Side-chain replacements in a nanobody designed against a DUF6314 family protein

The target is a DUF6314 family protein from Rhodobacterales, possibly a single domain of it.

Target sequence: MSAFQGRWLFRRQVCDSNGVVTARAEGTLSFTPDRDGLEAMEISDLRLPGQAPIRGERRTLWRQDGAGIAVFFGDGRPFHRFDPSAEQPGARHDCAPDLYRVIYDFSAWPIWSSCWRVTGPRKDYVMRSRHARDSAALASDGESGQDKKNRQETWEWPEQ

Starting nanobody, numbered sequentially: EVQLVESGGGLVQPGGSLRLSCAASGVSGNNYIMGWFRQAPGKGREFVATHTSRRKRDRTNYADSVKGRFTISRDNAGNSVYLQMNSLRAEDTAVYYCLFLGVSHGRDIFVNLYWGQGTQVTVSS

Co-folded model of the target and the binder:
């Protein structure tokens, strides 16, 4: 759990069921000590192609739960639970009529990712996020005329 | 929960006009994007136009293929967006989908992305 503490930079893609990128986000995720665990504060700028971003903020509470981590919304209601040592860490969160499922990847720590699959009567998308420590991972090699085009495409994962 | 109802599709001749409507209900807050995507047979969905609503500061954006022909607008009272499509061409034939993209608080995850069910636009002589 303590390995998450600190400030992370992230990039995110929101894709439809055919893999077409519908929206992108970037921002920060900061874990600070909170009681016997961590408070996670996400600040994001979310945008459609060529649009000005809309800013979001999201607070979650992370608590040790045996070998796993229990995640709660900021108001203390349960969100999901995952085991970071599992071969494929993941969870589901039922928010009827919608279903949220997540897979985490910690194999390239301190670079880590999440993939959320969201399905419901009016929702059908995948949300992929890649996180790295503040100092290195978002130094862009494509900042010329392409910085607004697709930051996710220039973000490379280490060889597994 | 946000619900989206599209209308206004139909059959028109090349050079004709159509006006699409998308009514959103269940919207809370005032930081969201609404817009239009389209999907031609055998192709993926492509961006058409967006209208961003943020604290009385609104922005529009268009795909290059529709600039100057299509206009997106919003009804302030009803959370509806409209797509005025002029000078229609055969390549504009597609199912047009309304999209709502908002930042949520509380129970929702990180993104509230909703699609409408689509309205068919056919441009044929």

All structures and binding outcomes described here are computational predictions, not measurements.

1. Replacing Y with S at position 32 and G with S at position 106 seems, in the model, to diminish affinity. Originally, CDR1 residue Y32 grazes target I54, and the backbone of CDR3 residue G106 hydrogen-bonds to target R58. The variant cannot be placed reliably, so neither replacement can be singled out. The starting sequence remains the working design.

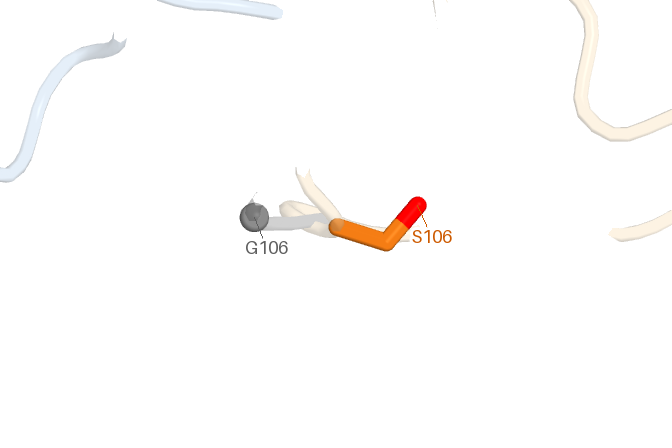
G to S at position 106, with no target residue near enough to draw; close-ups show old side chains in gray, new ones in orange and target residues in blue. The close-ups each come from a single predicted structure, whose polar contacts are dashed; only those that persist from model to model count as bonds in the text.

2. The variant with D to E at position 108 and F to H at position 110, both in CDR3, is predicted to bind better than the working design. E108 gives up the aspartate's bonds to target R58, Y100 and K123. H110 keeps most of the phenylalanine's contacts, trades target E42 for R12 and hydrogen-bonds to target R58. Its polar ring may suit these charged neighbors, although its effect is not isolated. Both replacements are carried forward.

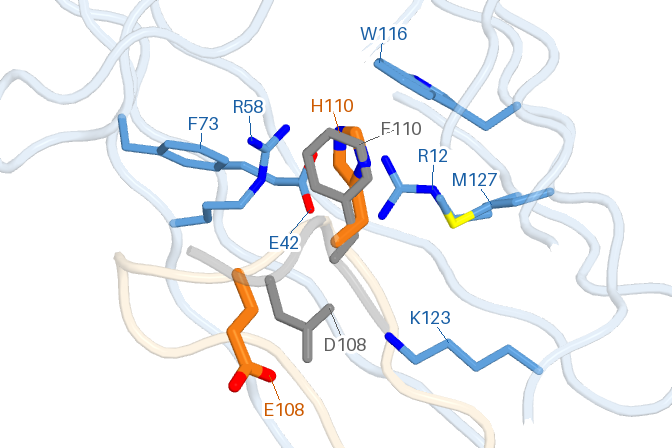
F to H at position 110 and D to E at position 108, with target R12, E42, R58 and K123.

3. Changing E to G at position 108 raises predicted affinity. The glutamate only brushes target R58 and F73, whereas the glycine backbone hydrogen-bonds to R58. Removing a poorly engaged side chain may let the loop settle more comfortably. Elsewhere, binder F37, F47 and L101 gain contact with target L48, Q51 and A23, respectively. G108 joins the working design.

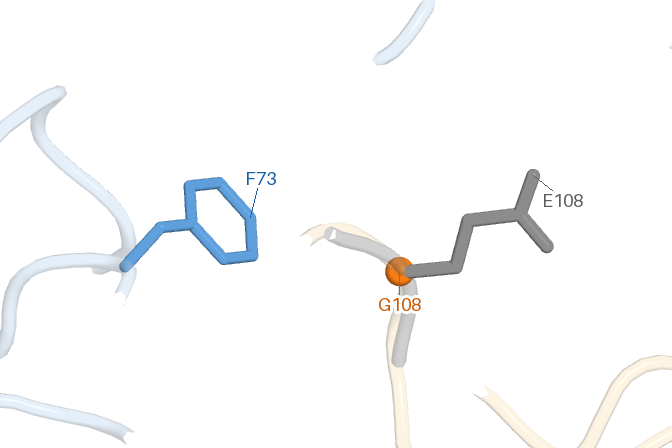
E to G at position 108, with target F73.

4. With R to S at position 54 and V to T at position 103, predicted binding is comparable to that of the working design. In CDR2, S54 loses the arginine's hydrogen bond to the backbone of target P53. In CDR3, the similarly shaped T103 still lies against target L46, I54 and G56 and adds a hydrogen bond to the backbone of target R55. Loss and gain may cancel, and neither replacement is kept.

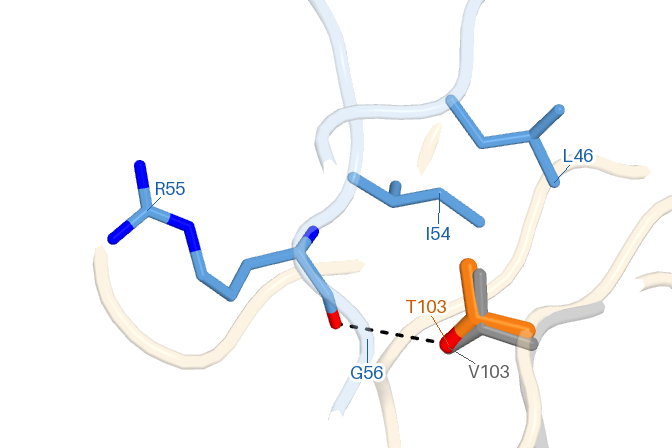
V to T at position 103, with target L46, I54, R55 and G56.

5. G to I at position 108 appears to diminish predicted affinity sharply. The backbone hydrogen bond to target R58 survives, so the contacts do not explain the drop. A branched side chain may crowd the site or restrict a loop conformation open to glycine. G108 stays.

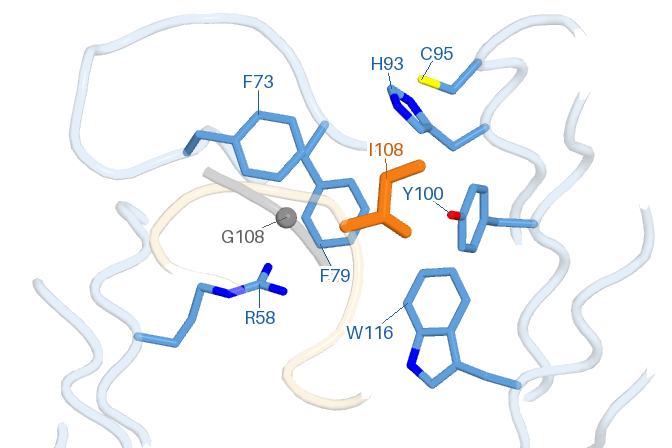
G to I at position 108, with target R58, F73, F79 and Y100.

6. The variant with L to T at position 113 and Y to W at position 114 is predicted to bind far worse. Of these CDR3 residues, T113 keeps target Y125 but loses T22, while W114 meets target K123 as the tyrosine does. Binder F37 and L101 also leave target L48. Reduced hydrophobic contact may contribute, and the pair is discarded.

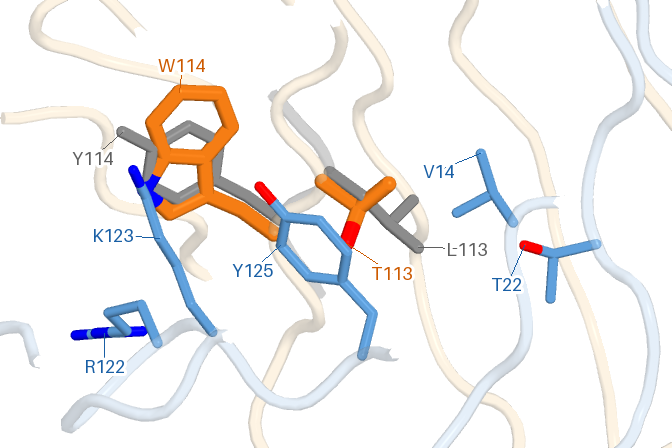
L to T at position 113 and Y to W at position 114, with target T22, K123 and Y125.

7. Changing L to Y at position 99 and I to M at position 109 lowers predicted affinity greatly. Binder position 99 remains marginal, grazing target L48 instead of T22. M109 retains target F79 and Y100 but exchanges V118 and M127 for W116. Isoleucine may fit this hydrophobic patch better, though either CDR3 replacement could be responsible. Neither is kept.

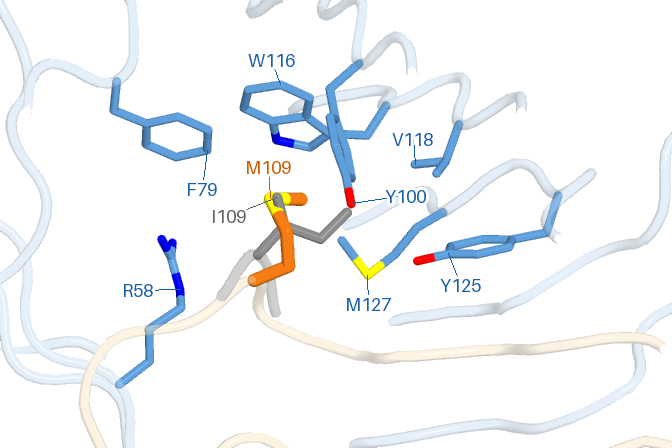
I to M at position 109, with target F79, Y100, W116, V118 and M127.

8. With L to I at position 113 alone, the nanobody is a much weaker predicted binder. The isoleucine keeps target Y125 but touches V14 in place of T22. Because the two side chains are isomers, the penalty probably reflects shape, with branching next to the backbone fitting poorly here. L113 is retained.

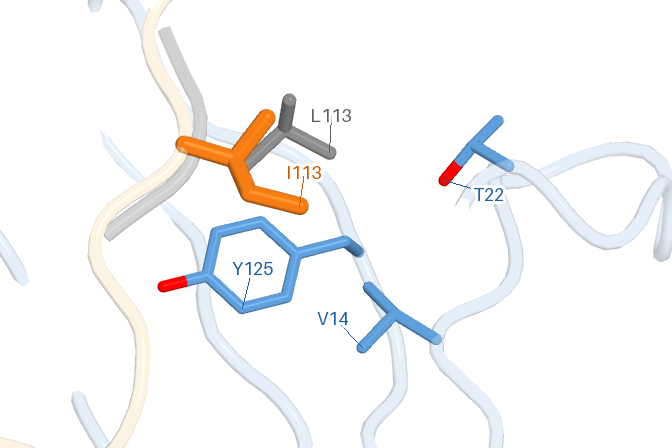
L to I at position 113, with target V14, T22 and Y125.

9. R to L at position 54 with L to F at position 113 seems to diminish modelled affinity substantially. L54 loses the hydrogen bond to target P53 and only skims that region. F113 keeps target T22 and Y125 and adds V14, while binder V111 loses V14 and binder F37 loses target L48. The contacts identify no clear cause, and the working design is unchanged.

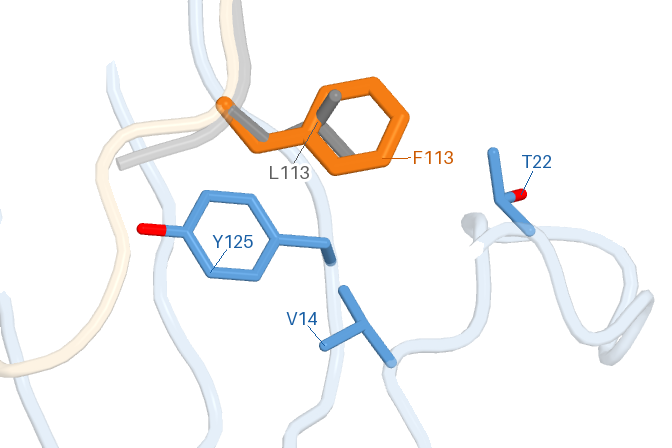
L to F at position 113, with target V14, T22 and Y125.

10. The variant with N to Y at position 31, R to L at position 107 and G to Y at position 108 is predicted to bind far worse. In the working design, binder N31 hydrogen-bonds to the backbone of target R55, and binder R107 forms a salt bridge with target D75. The variant has no dependable modelled arrangement. Bulk at position 108 is a plausible cause, given variant 5, but is not isolated. All are rejected.

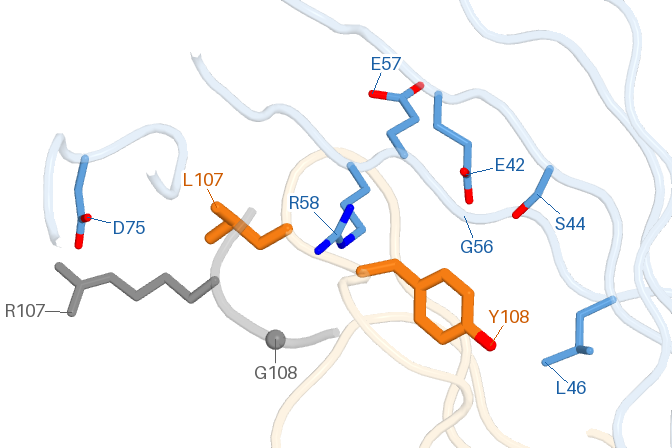
G to Y at position 108 and R to L at position 107, superimposed on the earlier pose, with target E42, R58 and D75.

11. Changing Y to A at position 32, R to A at position 54 and V to A at position 111 leaves predicted affinity about the same. A32 remains peripheral, and A54 has no persistent target contact. A111 loses target V14 and M127 but keeps L46 and the backbone hydrogen bond to target Y125, which may matter more than side-chain size. The working design stands.

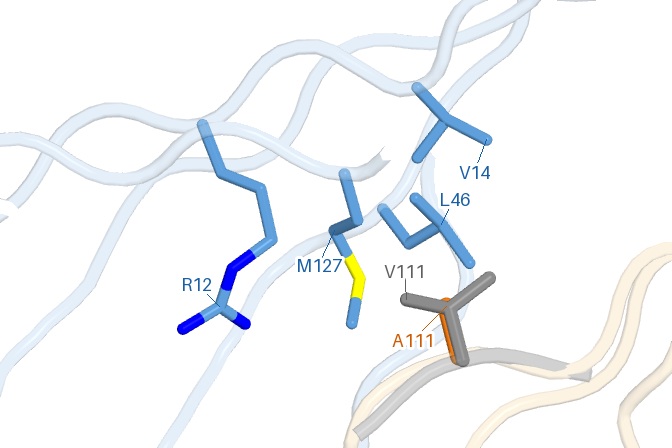
V to A at position 111, with target V14, L46 and M127.

12. With L to F at position 101, G to Y at position 102 and Y to F at position 114, predicted binding is much weaker. Beforehand, L101 rests against target A23, L46 and L48, G102 lies near target L46 and I54, and Y114 meets target K123. The model finds no trustworthy placement for the variant. Adjacent new rings in CDR3 may overfill the surface around L46, and none of the replacements is kept.

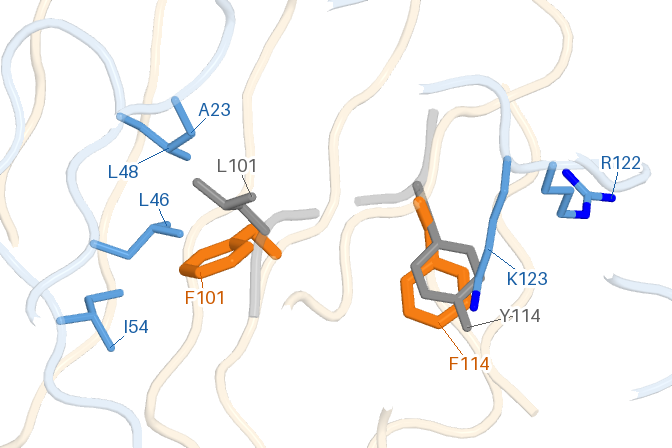
L to F at position 101 and Y to F at position 114, with target L46, L48 and K123.

13. R to M at position 107 with G to R at position 108 appears to diminish predicted affinity severely. M107 loses the salt bridge to target D75, though it also removes a like charge from beside target R77. R108 loses the backbone hydrogen bond to target R58 and puts a long, positive side chain near that arginine. This again suggests that position 108 is best left small. Both are discarded.

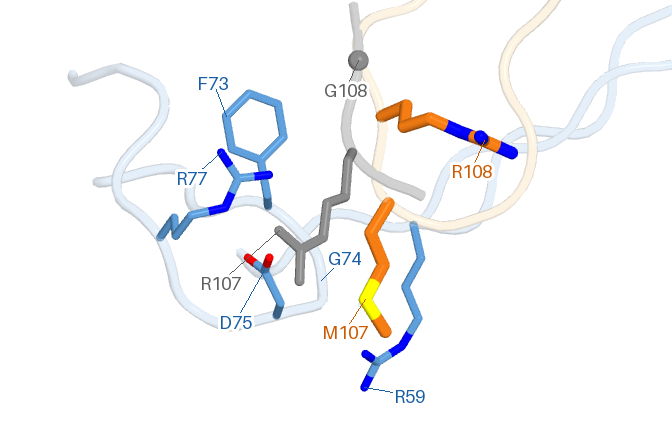
R to M at position 107 and G to R at position 108, with target F73, D75 and R77.

14. The variant with S to K at position 104, in CDR3, is predicted to bind worse. The serine lightly contacts target E57 and R58, while the lysine brushes only R58, so charge repulsion is a possible cause. Binder F37 and F47 also lose target L48 and Q51. S104 stays.

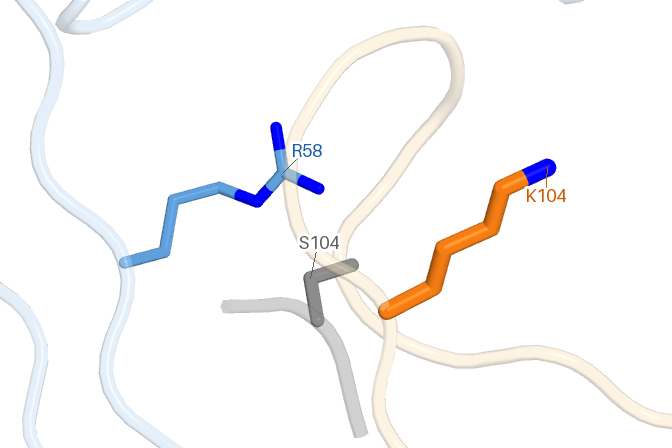
S to K at position 104, with target R58.

15. Changing R to Y at position 54, R to S at position 107 and H to M at position 110 raises predicted affinity. Y54 lies against target I54 and R55, and its hydrogen bond goes to the R55 backbone rather than to P53. S107 touches target D75, giving up both the salt bridge and the like-charge approach to target R77. The flexible M110 leaves target R12 and M127 and spreads across E42, S44, G56, E57 and R58. Binder S104 also gains hydrogen bonds to the backbone of target E57. Closer pairing with this strand may underlie the gain, but no replacement can be credited individually. All three enter the working design.

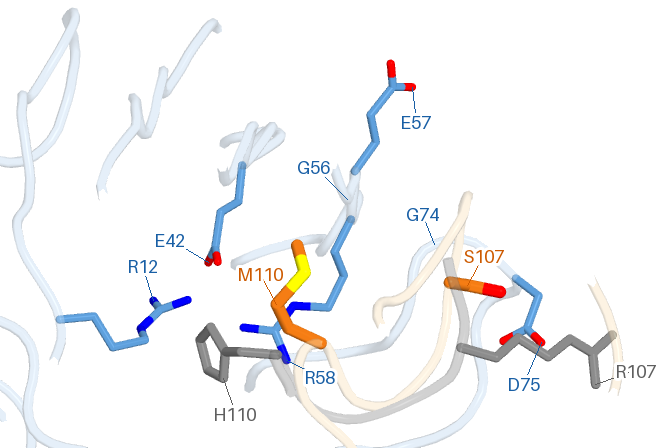
H to M at position 110 and R to S at position 107, with target E42, G56, E57, R58 and D75.

16. With Y to F at position 32, Y to V at position 54 and M to F at position 110, predicted binding is far weaker. F32 stays peripheral. V54 keeps target I54 but loses R55 and its hydrogen bond, while F110 retains only target R58. Binder S104 also loses a hydrogen bond to target E57. Undoing these strand contacts probably accounts for the decline, and the variant is set aside.

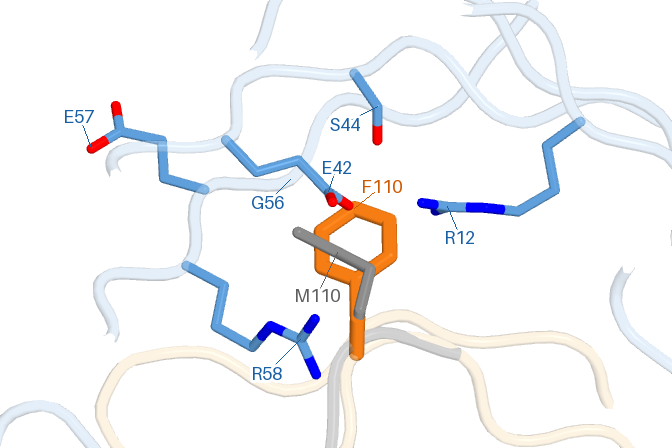
M to F at position 110, with target E42, S44, G56, E57 and R58.

17. T to Q at position 50, L to F at position 99 and L to F at position 113 together seem to leave modelled affinity intact. In CDR2, Q50 still touches target Q51 but loses its hydrogen bond and the contact with target L48. Binder F99, F37 and F47 now reach L48, perhaps compensating. F113 makes the same contacts as in variant 9, so its effect may depend on the accompanying replacements. None is adopted.

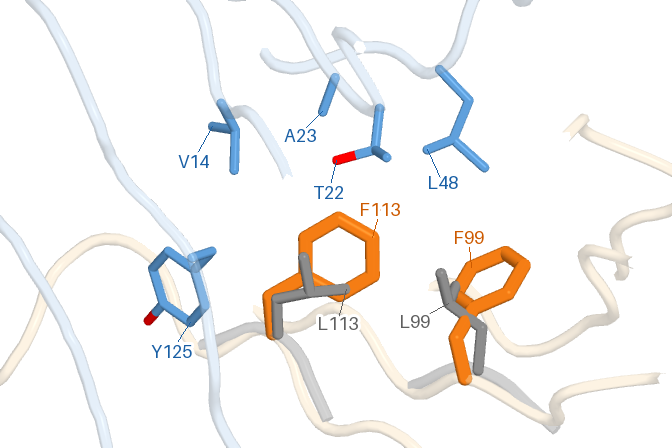
L to F at positions 113 and 99, with target V14, T22, L48 and Y125.

18. The variant with G to L at position 106, M to F at position 110 and Y to F at position 114 is predicted to bind far worse. The pose shifts, and L106 meets target F73 and Y100 instead of pairing with the backbone of target E57 and R59. F110 moves to target F79, Y100, W116 and V118, and F114 adds target R122. The new hydrophobic contacts apparently cannot make up for the lost strand pairing. The replacements are dropped.

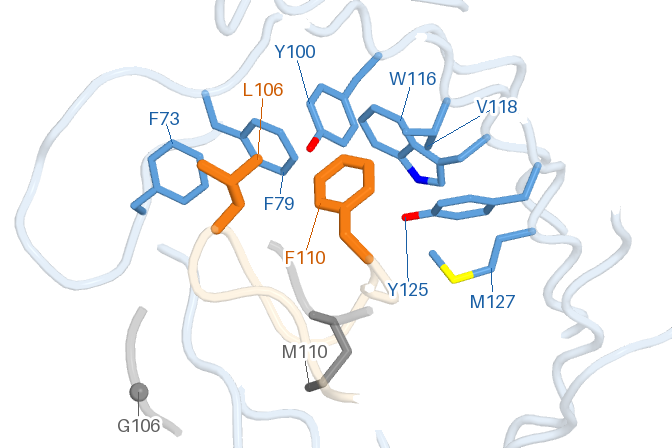
M to F at position 110 and G to L at position 106, with target F73, F79, Y100 and W116.

The best design overall is variant 15, which has a confidently modelled interface and is predicted to bind far better than the starting nanobody. It carries R to Y at position 54, R to S at position 107, D to G at position 108 and F to M at position 110.

Final sequence: EVQLVESGGGLVQPGGSLRLSCAASGVSGNNYIMGWFRQAPGKGREFVATHTSYRKRDRTNYADSVKGRFTISRDNAGNSVYLQMNSLRAEDTAVYYCLFLGVSHGSGIMVNLYWGQGTQVTVSS

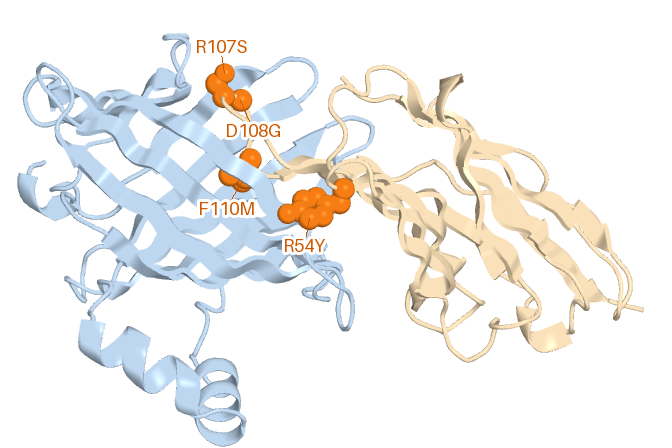
The final complex, with the target in pale blue, the binder in pale orange and side chains that differ from the start as orange spheres.

The predictions favor a binder whose CDR3 pairs with the target strand around E57 to R59, with serine at position 104, glycine at positions 106 and 108, and a flexible methionine at position 110. Tyrosine at position 54 and serine at position 107 are favored in combination with that methionine. Aliphatic binder residues cover the hydrophobic surface: I33, L101, V103 and V111 around target L46, L48 and I54, I109 against target F73, F79 and Y100, and L113 against target T22 and Y125. Binder T50 and N61 supply hydrogen bonds to target Q51, and N112 to target K123.

The clearest replacements to avoid, each tested alone, are isoleucine at position 108 or 113 and lysine at position 104. Evidence from combined replacements also argues against other bulky residues at position 108, any side chain at position 106, paired aromatics at positions 101 and 102, and phenylalanine at position 110.